A tyrosine near the end of a β-strand, its broad aromatic ring tipped with a hydroxyl, is the landmark of this site on the periplasmic immunogenic protein from Bacillaceae. The surrounding surface is mostly strand, with further tyrosines, a proline, an isoleucine and an exposed backbone edge.

The target sequence is: MYPYLSYSRGTKSQDHTIKVYGSYTINVEPDVAYAKIGVLTSNKELAVAQKENAAISQEILQSFKMNRIPSKNIQTSTYQIYPQYDYIEGKQRFKGYEVRQVFQVKMKDLTKIGKVIDDAVTNGANIVESVQFDVEQTEEYYNQALVKAYERALAKARSLGNVSTVGGKLAPVKIVELSTSTSPTPYGKVLGVSSESTTPIPTGKIGVTAKVEVTFQ

The starting design, a 93-residue minibinder, is: DTSGLDFSFPVSPADPIDLEMLERLNDSFVEAANARGYTVLSAEPVVDADKESVKVDFKVRSEEGRHYRVTLEVVRDGDDVHFSSEASEYIPQ

The predicted pose of the binder on its target:
């Protein structure tokens, strides 16, 4: 009794397979923006710098409320105290304190971004960081991109089969989902240029990319 | 070589992480660095009340004229308090 060689019939020889990569990016308009807006105050006395910062921060928060930003969309991103020193020949000289408070503001109405920033600056904001754009629900786009990435892989496999004179029916025998990413596409339009805003906010589309490795037989 | 910049700072879970700790951290490092022949060129201390942390970024020069950045941090992580120190050489502008 000698074992026959059919035990690994569930795996196929790579001599009869085509392995390809497929990739697809769906470019989506952003539906949410995050802005970091805040205030830096300075004084030799910490309590004075903190009191001034708190007063201005309340005016900024009120400006967000007047722009109808829900309180759940505003959060403190940072609150930091910076003692300031100079060093002269290795000797420390105290210069005062800087107090920095920054809010992160989530906005679903992207046409209001410029006005929100302008109003915050009018109310004492002197920290405005770059606006980050995103898509809140990426999973459906990612699943669509996965299907398209597979279709790209299949098209490649068909092209390779035709070139090798081995056409016919191709069936996927292994599909490997690779990593996912989201990224902004190159700058395509400016938000915030309305009659009520002077702050141009450039934005682009968000790329939702799927990549697959597919082995066909 | 950053071995001359090895530095430790005792912390306990009971320690408040505040401006007083930042000042002790800063003063302790400056004293140690000077005693080892380094010249402190700058310090950028910060207290972050939201993250419950203190940090100082130092620039120092050795007796041989080499320049180093040293980052010291004390941060609360759950019920514990951690001190960390990193040093690296840089080329001055």
């Amino acid at each position: 009794m000698y074992p026959y060689l059919s035990y690994s019939r569930g795996t196929k020889s790579q001599d009869h397979t085509i392995k390809v990569y497929g990739s697809y990016t769906i470019n989506v308009e952003p539906d949410v923006a995050y802005a970091k807006i805040g205030v830096l105050t300075s004084n030799k006395e910490l309590a004075v710098a903190q009191k001034e910062n708190a007063a201005i921060s309340q005016e900024i928060l009120q400006s967000f409320k007047m722009n109808r930003i829900p309180s759940k969309n505003i959060q403190t991103s940072t609150y930091q105290i910076y003692p300031q020193y100079d060093y002269i020949e290795g000797k420390q000289r105290f210069k005062g304190y800087e107090v920095r408070q920054v809010f992160q503001v989530k906005m679903k109405d992207l046409t209001k971004i410029g006005k929100v920033i302008d109003d915050a600056v009018t109310n004492g904001a002197n920290i405005v960081e770059s606006v980050q754009f995103d898509v809140e629900q990426t999973e459906e786009y990612y699943n669509q991109a996965l299907v398209k990435a597979y279709e790209r892989a299949l098209a490649k496999a068909r092209s390779l089969g035709n070139v090798s004179t081995v056409g016919g029916k191709l069936a996927p025998v292994k599909i490997v989902e690779l990593s996912t990413s989201t990224s902004p596409t190159p700058y395509g339009k400016v938000l915030g240029v309305s009659s009520e805003s002077t702050t141009p906010i450039p934005t682009g589309k968000i790329g939702v990319t799927a990549k697959v490795e597919v082995t066909f037989q | 070589d950053t071995s001359g910049l090895d530095f430790s700072f005792p912390v306990s879970p009971a320690d408040p992480i505040d401006l007083e700790m930042l000042e002790r951290l800063n003063d302790s490092f400056v004293e140690a660095a000077n005693a080892r022949g380094y010249t402190v060129l700058s310090a950028e201390p910060v207290v972050d009340a939201d993250k419950e942390s203190v940090k100082v970024d130092f620039k120092v020069r050795s007796e041989e004229g080499r320049h180093y950045r040293v980052t010291l941090e004390v941060v609360r992580d759950g019920d514990d308090v951690h001190f960390s120190s990193e040093a690296s050489e840089y080329i001055p502008q």

All structures and binding effects described here are computed estimates, which only experiments could confirm.

In the starting model, the binder's first strand and the loop after it run along that edge, making backbone hydrogen bonds to target Tyr79 and Ile81. The other end of this binder strand meets the landmark, target Tyr87, while the binder's first helix rests on target Pro83 and Tyr97. Every replacement is made in the binder, and each mutant is compared with the parent sequence, meaning the best design so far.

The first mutant combines Leu19→Arg in the first helix with Leu41→Pro in the first strand, and it scores below the parent sequence. Binder Leu19 originally lies against target Pro83 and Tyr97, while Leu41 only grazes target Tyr87. The mutant has no reliable bound structure, so its new contacts are unknown. Arginine brings charge to a hydrophobic patch, and proline removes a backbone NH from a strand, so either could be responsible.

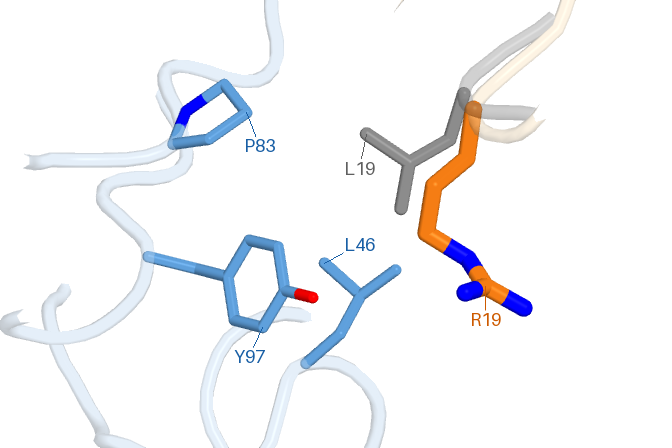
Leu19→Arg is laid onto the parent's pose beside target Leu46, Pro83 and Tyr97, with the old side chain gray, the new one orange and target residues blue. In every panel, a dashed line is a polar contact in that particular model; the text follows the consensus of the predictions, so the two can differ.

Pro45→Val, in the first strand, underperforms in silico. The binder's proline nestles against target Pro83 and Tyr85, whereas the valine mutant cannot be placed with confidence. Although valine generally suits strands, the compact proline ring probably fits better against these target rings.

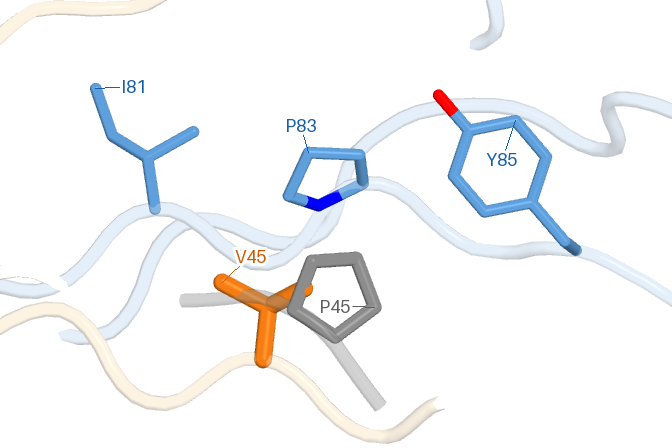
Pro45→Val is overlaid on the parent's pose with target Ile81, Pro83 and Tyr85.

With Val40→Tyr, earlier in the same strand, the design is less likely to bind, by the model. Valine touches target Tyr87, and no dependable arrangement emerges once tyrosine takes its place. A large, rigid ring may be hard to accommodate here.

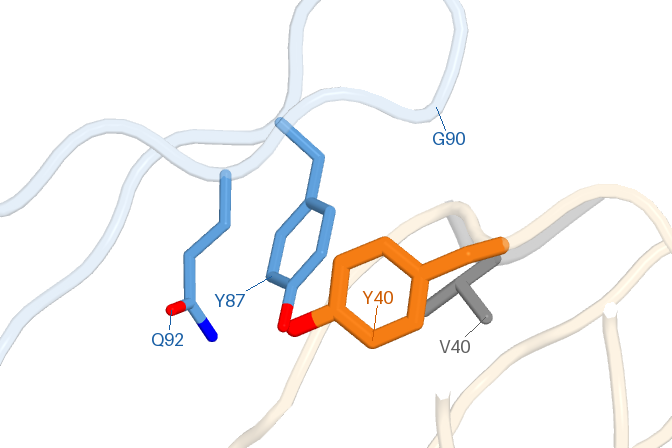
Val40→Tyr is superimposed on the parent's pose near target Tyr87, Gly90 and Gln92.

The pair Leu19→Trp and Val47→Met is computed to be unfavorable. In the parent sequence, Leu19 covers target Pro83 and Tyr97, and the backbone of Val47, in the first strand, bonds to target Ile81. The mutant's placement is uncertain. Tryptophan could crowd the space between helix and target, but its effect cannot be separated from that of methionine.

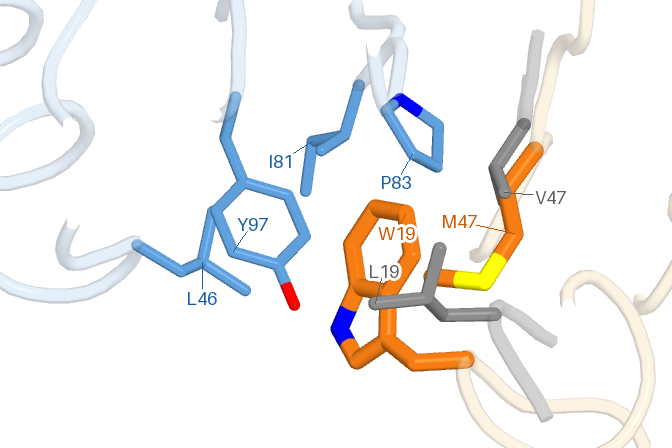
Leu19→Trp and Val47→Met appear with target Leu46, Ile81, Pro83 and Tyr97.

Leu19→Val together with Val46→Glu is expected to reduce affinity. Binder Val46 normally leans from the first strand onto target Gln80 and Tyr82, and the model offers no trustworthy view of either new side chain. Exchanging a strand-favoring hydrophobic residue for a charged one is a plausible cost, though the shorter side chain at binder position 19 may also matter.

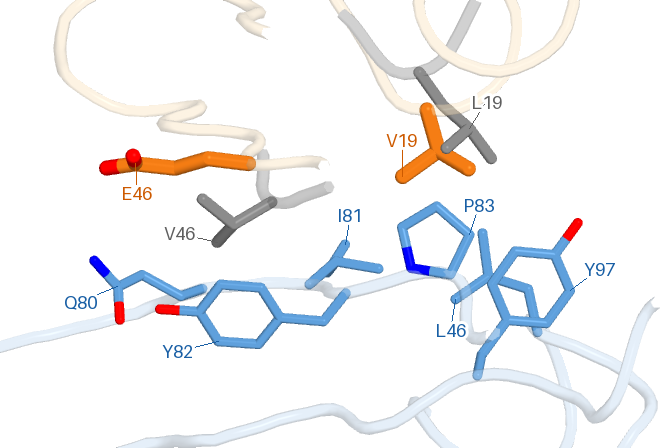
Leu19→Val and Val46→Glu are shown among target Leu46, Gln80, Ile81, Tyr82, Pro83 and Tyr97.

Ala43→Ser, in the first strand, scores far above the parent sequence. Alanine simply rests against target Tyr87; serine keeps that contact and adds a hydrogen bond to it. The binder's helix also gains contacts, with Asp27 bonding to target Gln92 and Val30 settling against target Tyr87. A hydroxyl adds a polar partner with very little bulk, and it seems to help seat both strand and helix around the tyrosine. This mutant becomes the parent sequence.

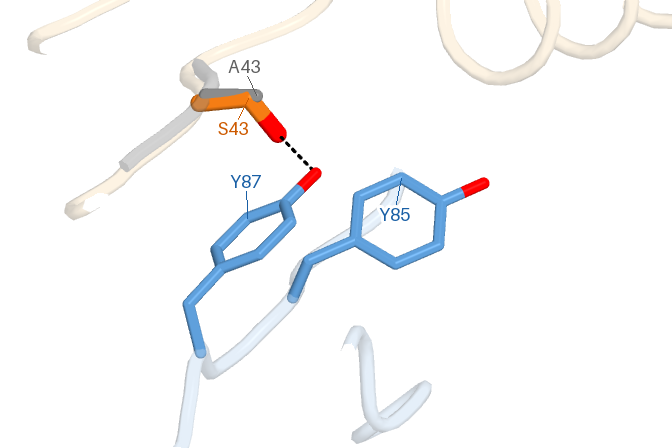
Ala43→Ser is shown beside target Tyr85 and Tyr87.

Combining Leu19→Val with Ala49→Val, in the loop after the first strand, makes the design more likely to bind, by the model. Binder residue 19 moves its contacts from target Pro83 and Tyr97 to target Leu46 and Ile81, both good aliphatic partners for valine. Binder Val49 retains the backbone bond to target Tyr79 and now packs against that residue too, although binder Asp50 loses its bond to the same tyrosine's backbone. The new hydrophobic packing may outweigh that loss. Neither replacement can be credited alone, and both are carried forward. Since Val19 is acceptable here, suspicion for the earlier setback shifts toward Val46→Glu.

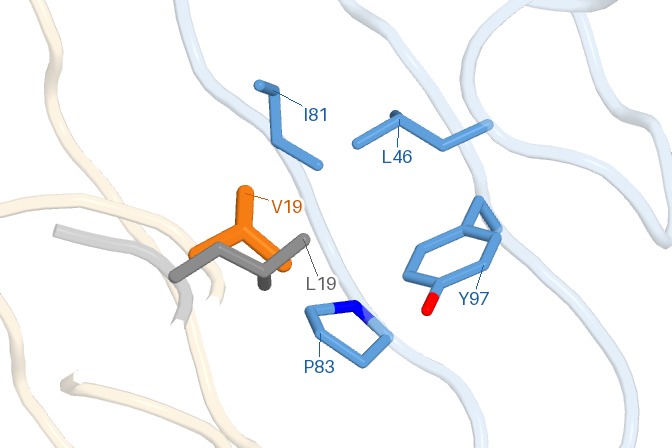
Leu19→Val is drawn with target Leu46, Ile81, Pro83 and Tyr97.

A mutant with Ser42→Met and Val47→Leu, both in the first strand, outperforms the parent sequence in silico. Binder position 42 only brushes target Tyr87 before and after. Leu47 preserves the backbone bond to target Ile81 and adds packing against it, which makes the leucine the likelier contributor. Both replacements join the parent sequence.

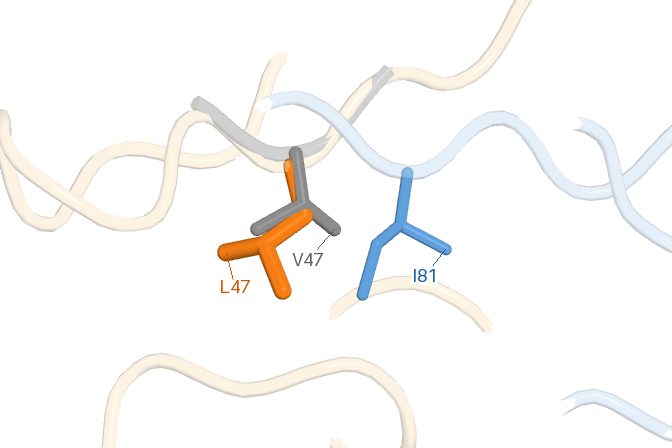
Val47→Leu is shown next to target Ile81.

Val40→Ala scores about level with the parent sequence. Alanine still reaches target Tyr87, suggesting that valine's extra methyl groups contribute little. Val40 stays in the binder.

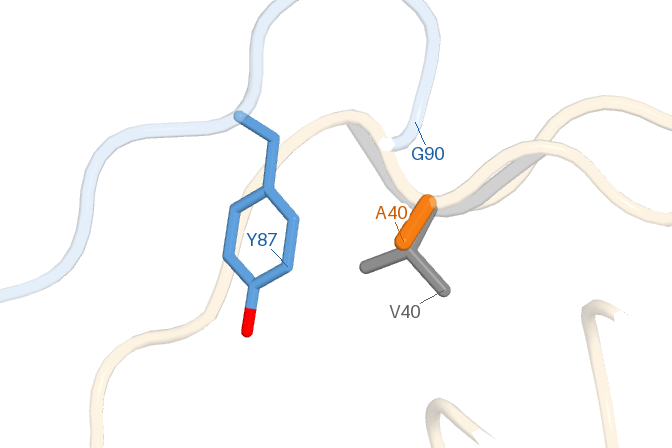
Val40→Ala appears with target Tyr87 and Gly90.

Ser62→Asp in the second strand and Glu63→Ala in the adjoining loop are computed to be roughly neutral together. Neither position has a lasting contact with the target in either design, so moving a negative charge between them probably goes unfelt at the interface. The pair is not adopted.

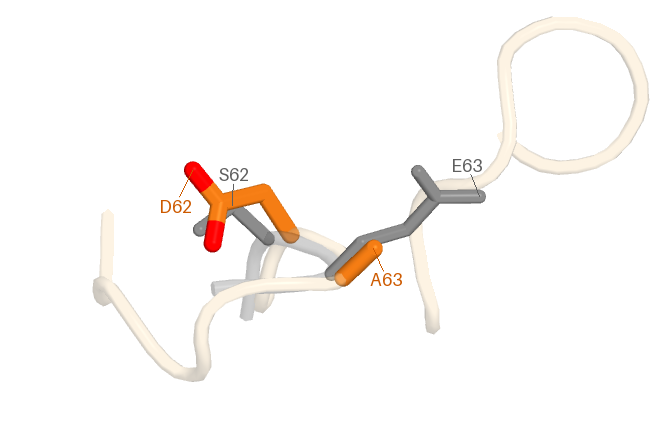
Ser62→Asp and Glu63→Ala are shown with no target residue near enough to draw.

Asp27→Leu with Val30→Ile, both in the first helix, is expected to reduce affinity sharply. In the parent sequence, Asp27 hydrogen-bonds to target Gln92 and Val30 sits against target Tyr87; the mutant yields no convincing complex. Leucine's side chain cannot accept a hydrogen bond from glutamine, and isoleucine may crowd the tyrosine. Either or both could explain the drop.

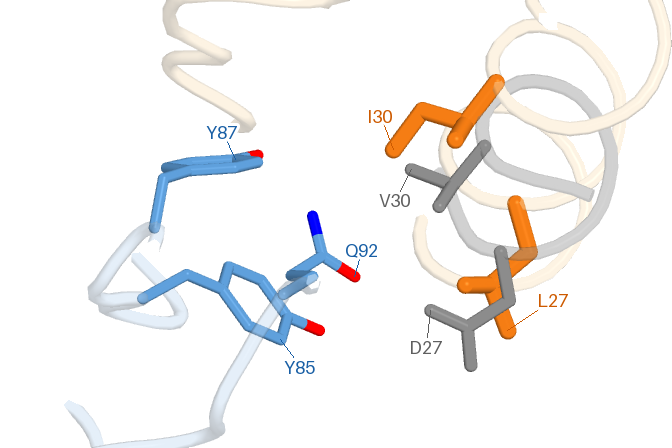
Asp27→Leu and Val30→Ile are drawn with target Tyr85, Tyr87 and Gln92.

The reversion Leu47→Val scores below the parent sequence. Both residues bond to the backbone of target Ile81 and, in this comparison, both pack against it, so the contacts alone do not explain the difference. Leucine's longer reach may give a closer fit. Because binder Met42 is unchanged, this mutant isolates a predicted benefit from Leu47, which is retained.

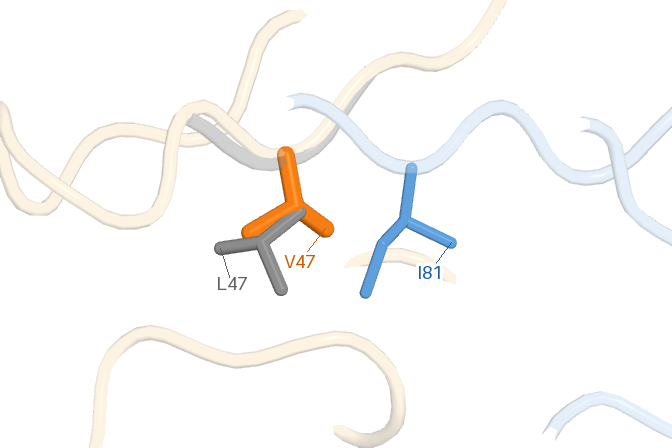
Leu47→Val is shown against target Ile81.

Glu23→Pro plus Asp27→Thr, again in the first helix, underperforms by a wide margin in silico. Binder Glu23 had both lain against and hydrogen-bonded to target Tyr97, with Asp27 engaging target Gln92 one turn later. The model can no longer settle on a binding mode. Proline tends to disrupt helices, and threonine may be a poor substitute for aspartate's carboxylate. Both mutants altering Asp27 fare very badly, but each carries a second replacement that could share the blame.

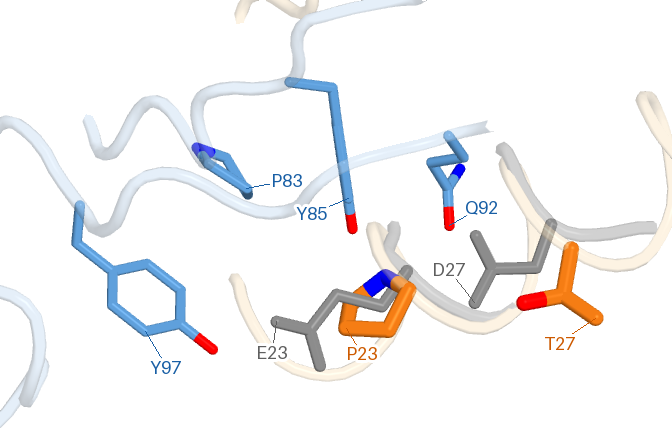
Glu23→Pro and Asp27→Thr are laid onto the parent's pose near target Pro83, Tyr85, Gln92 and Tyr97.

With Asn34→Gln in the first helix and Met42→Ser in the first strand, the design is about as likely to bind as before, by the model. Asparagine hardly reaches target Gly90, whereas the longer glutamine hydrogen-bonds to its backbone. Binder position 42 remains at the fringe of target Tyr87. A new hydrogen bond need not bring a net gain, perhaps because it means displacing water and restraining a flexible side chain. The parent sequence is kept.

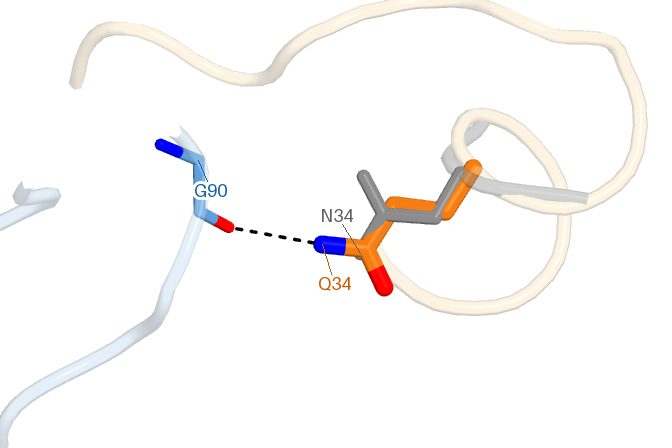
Asn34→Gln is shown beside target Gly90.

Val40→Leu performs on a par with the parent sequence in silico. Leucine maintains the contact with target Tyr87, while binder Asn26 loses its hydrogen bond to that tyrosine. Taken with the alanine and tyrosine mutants, this suggests that position 40 accepts a range of aliphatic sizes more readily than an aromatic ring, although tyrosine is tested only in the starting design. Valine again remains.

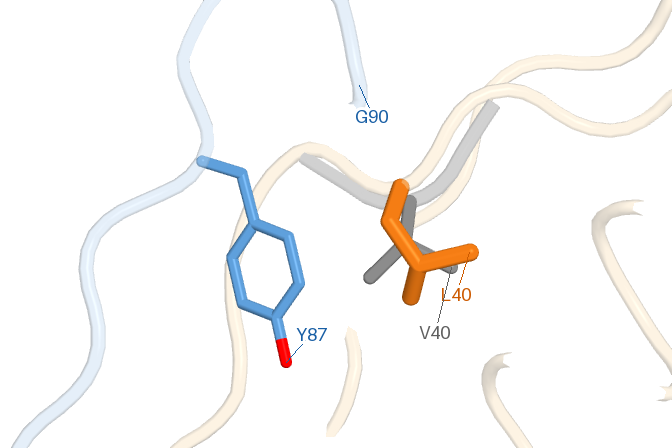
Val40→Leu is drawn with target Tyr87 and Gly90.

Leu47→Tyr is expected to leave affinity about the same. Like leucine, tyrosine makes the backbone bond to target Ile81 and lies against it. Either side chain seems to offer more useful surface than valine, which hints that tryptophan is the larger problem in the mutant pairing Leu19→Trp with Val47→Met. The parent sequence keeps its leucine.

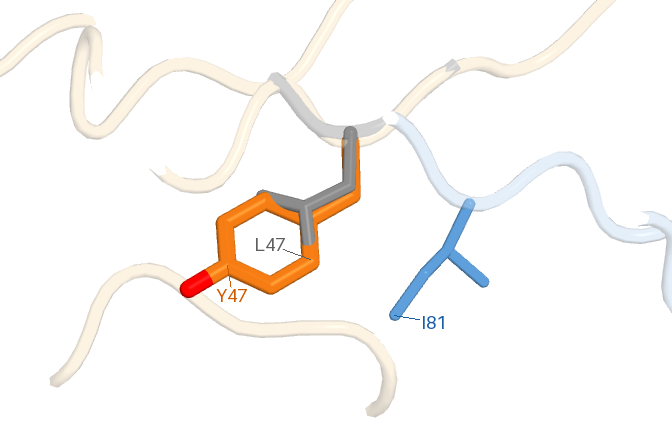
Leu47→Tyr appears alongside target Ile81.

Val40→Asp combined with Met42→Leu is computed to be unfavorable. Aspartate gives up valine's contact with target Tyr87 and finds no stable partner, while binder position 42 stays marginal. Binder Val30 and Ser43 also stop packing on that tyrosine, and binder Asn26 switches its hydrogen bond from target Tyr87 to Gln92. A new contact between binder Val19 and target Tyr97 evidently does not compensate. The likeliest reading is that a charge beside the ring loosens the whole cluster, though the aspartate is not tested alone. Neither replacement is kept.

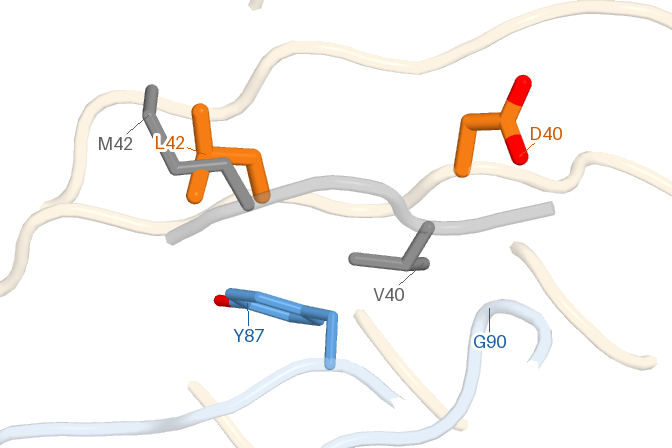
Val40→Asp and Met42→Leu are shown with target Tyr87 and Gly90.

The best design overall carries Leu19→Val, Ser42→Met, Ala43→Ser, Val47→Leu and Ala49→Val. It scores far above the starting design, and its interface is predicted with confidence.

Its sequence is: DTSGLDFSFPVSPADPIDVEMLERLNDSFVEAANARGYTVLMSEPVLDVDKESVKVDFKVRSEEGRHYRVTLEVVRDGDDVHFSSEASEYIPQ

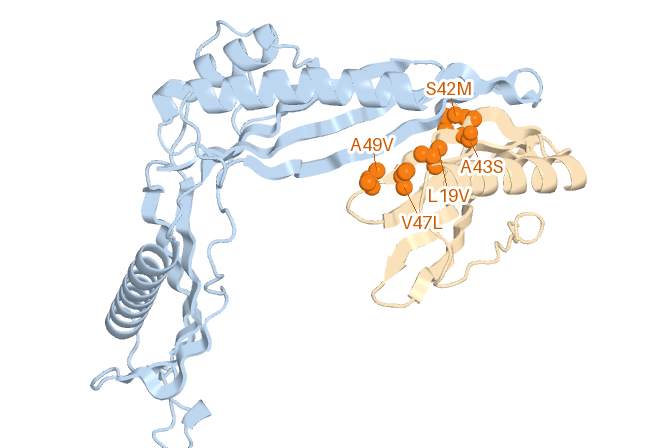
The whole final complex shows the target in pale blue and the binder in pale orange, with side chains that differ from the start as orange spheres.

The predictions favor, above all, a binder that surrounds target Tyr87 with modest hydrophobic side chains and well-placed polar ones. Serine at binder position 43 has the clearest support. Binder Asn26 also hydrogen-bonds to the tyrosine, while Val30 and an aliphatic residue at position 40 (alanine, valine or leucine) pack against it.

Along the target's strand, the predictions favor backbone pairing reinforced by hydrophobic contact. That means leucine or tyrosine at binder position 47 against target Ile81, Pro45 against target Pro83 and Tyr85, and probably Val46 against target Gln80 and Tyr82, with binder Asp48 bonding to the same glutamine. Valines at binder positions 19 and 49 are favored as a pair, covering target Leu46, Tyr79 and Ile81. On the binder's helix, Glu23 and Asp27 appear worth keeping as polar partners for target Tyr97 and Gln92, whereas positions 34, 42, 62 and 63 seem tolerant of the replacements tried.

The replacements to avoid most clearly are tyrosine at binder position 40 and valine at 45 or 47. The paired mutants also argue, less directly, against charge at binder positions 19, 40 and 46, great bulk at 19, new prolines in the first helix or strand, and loss of the aspartate that meets target Gln92.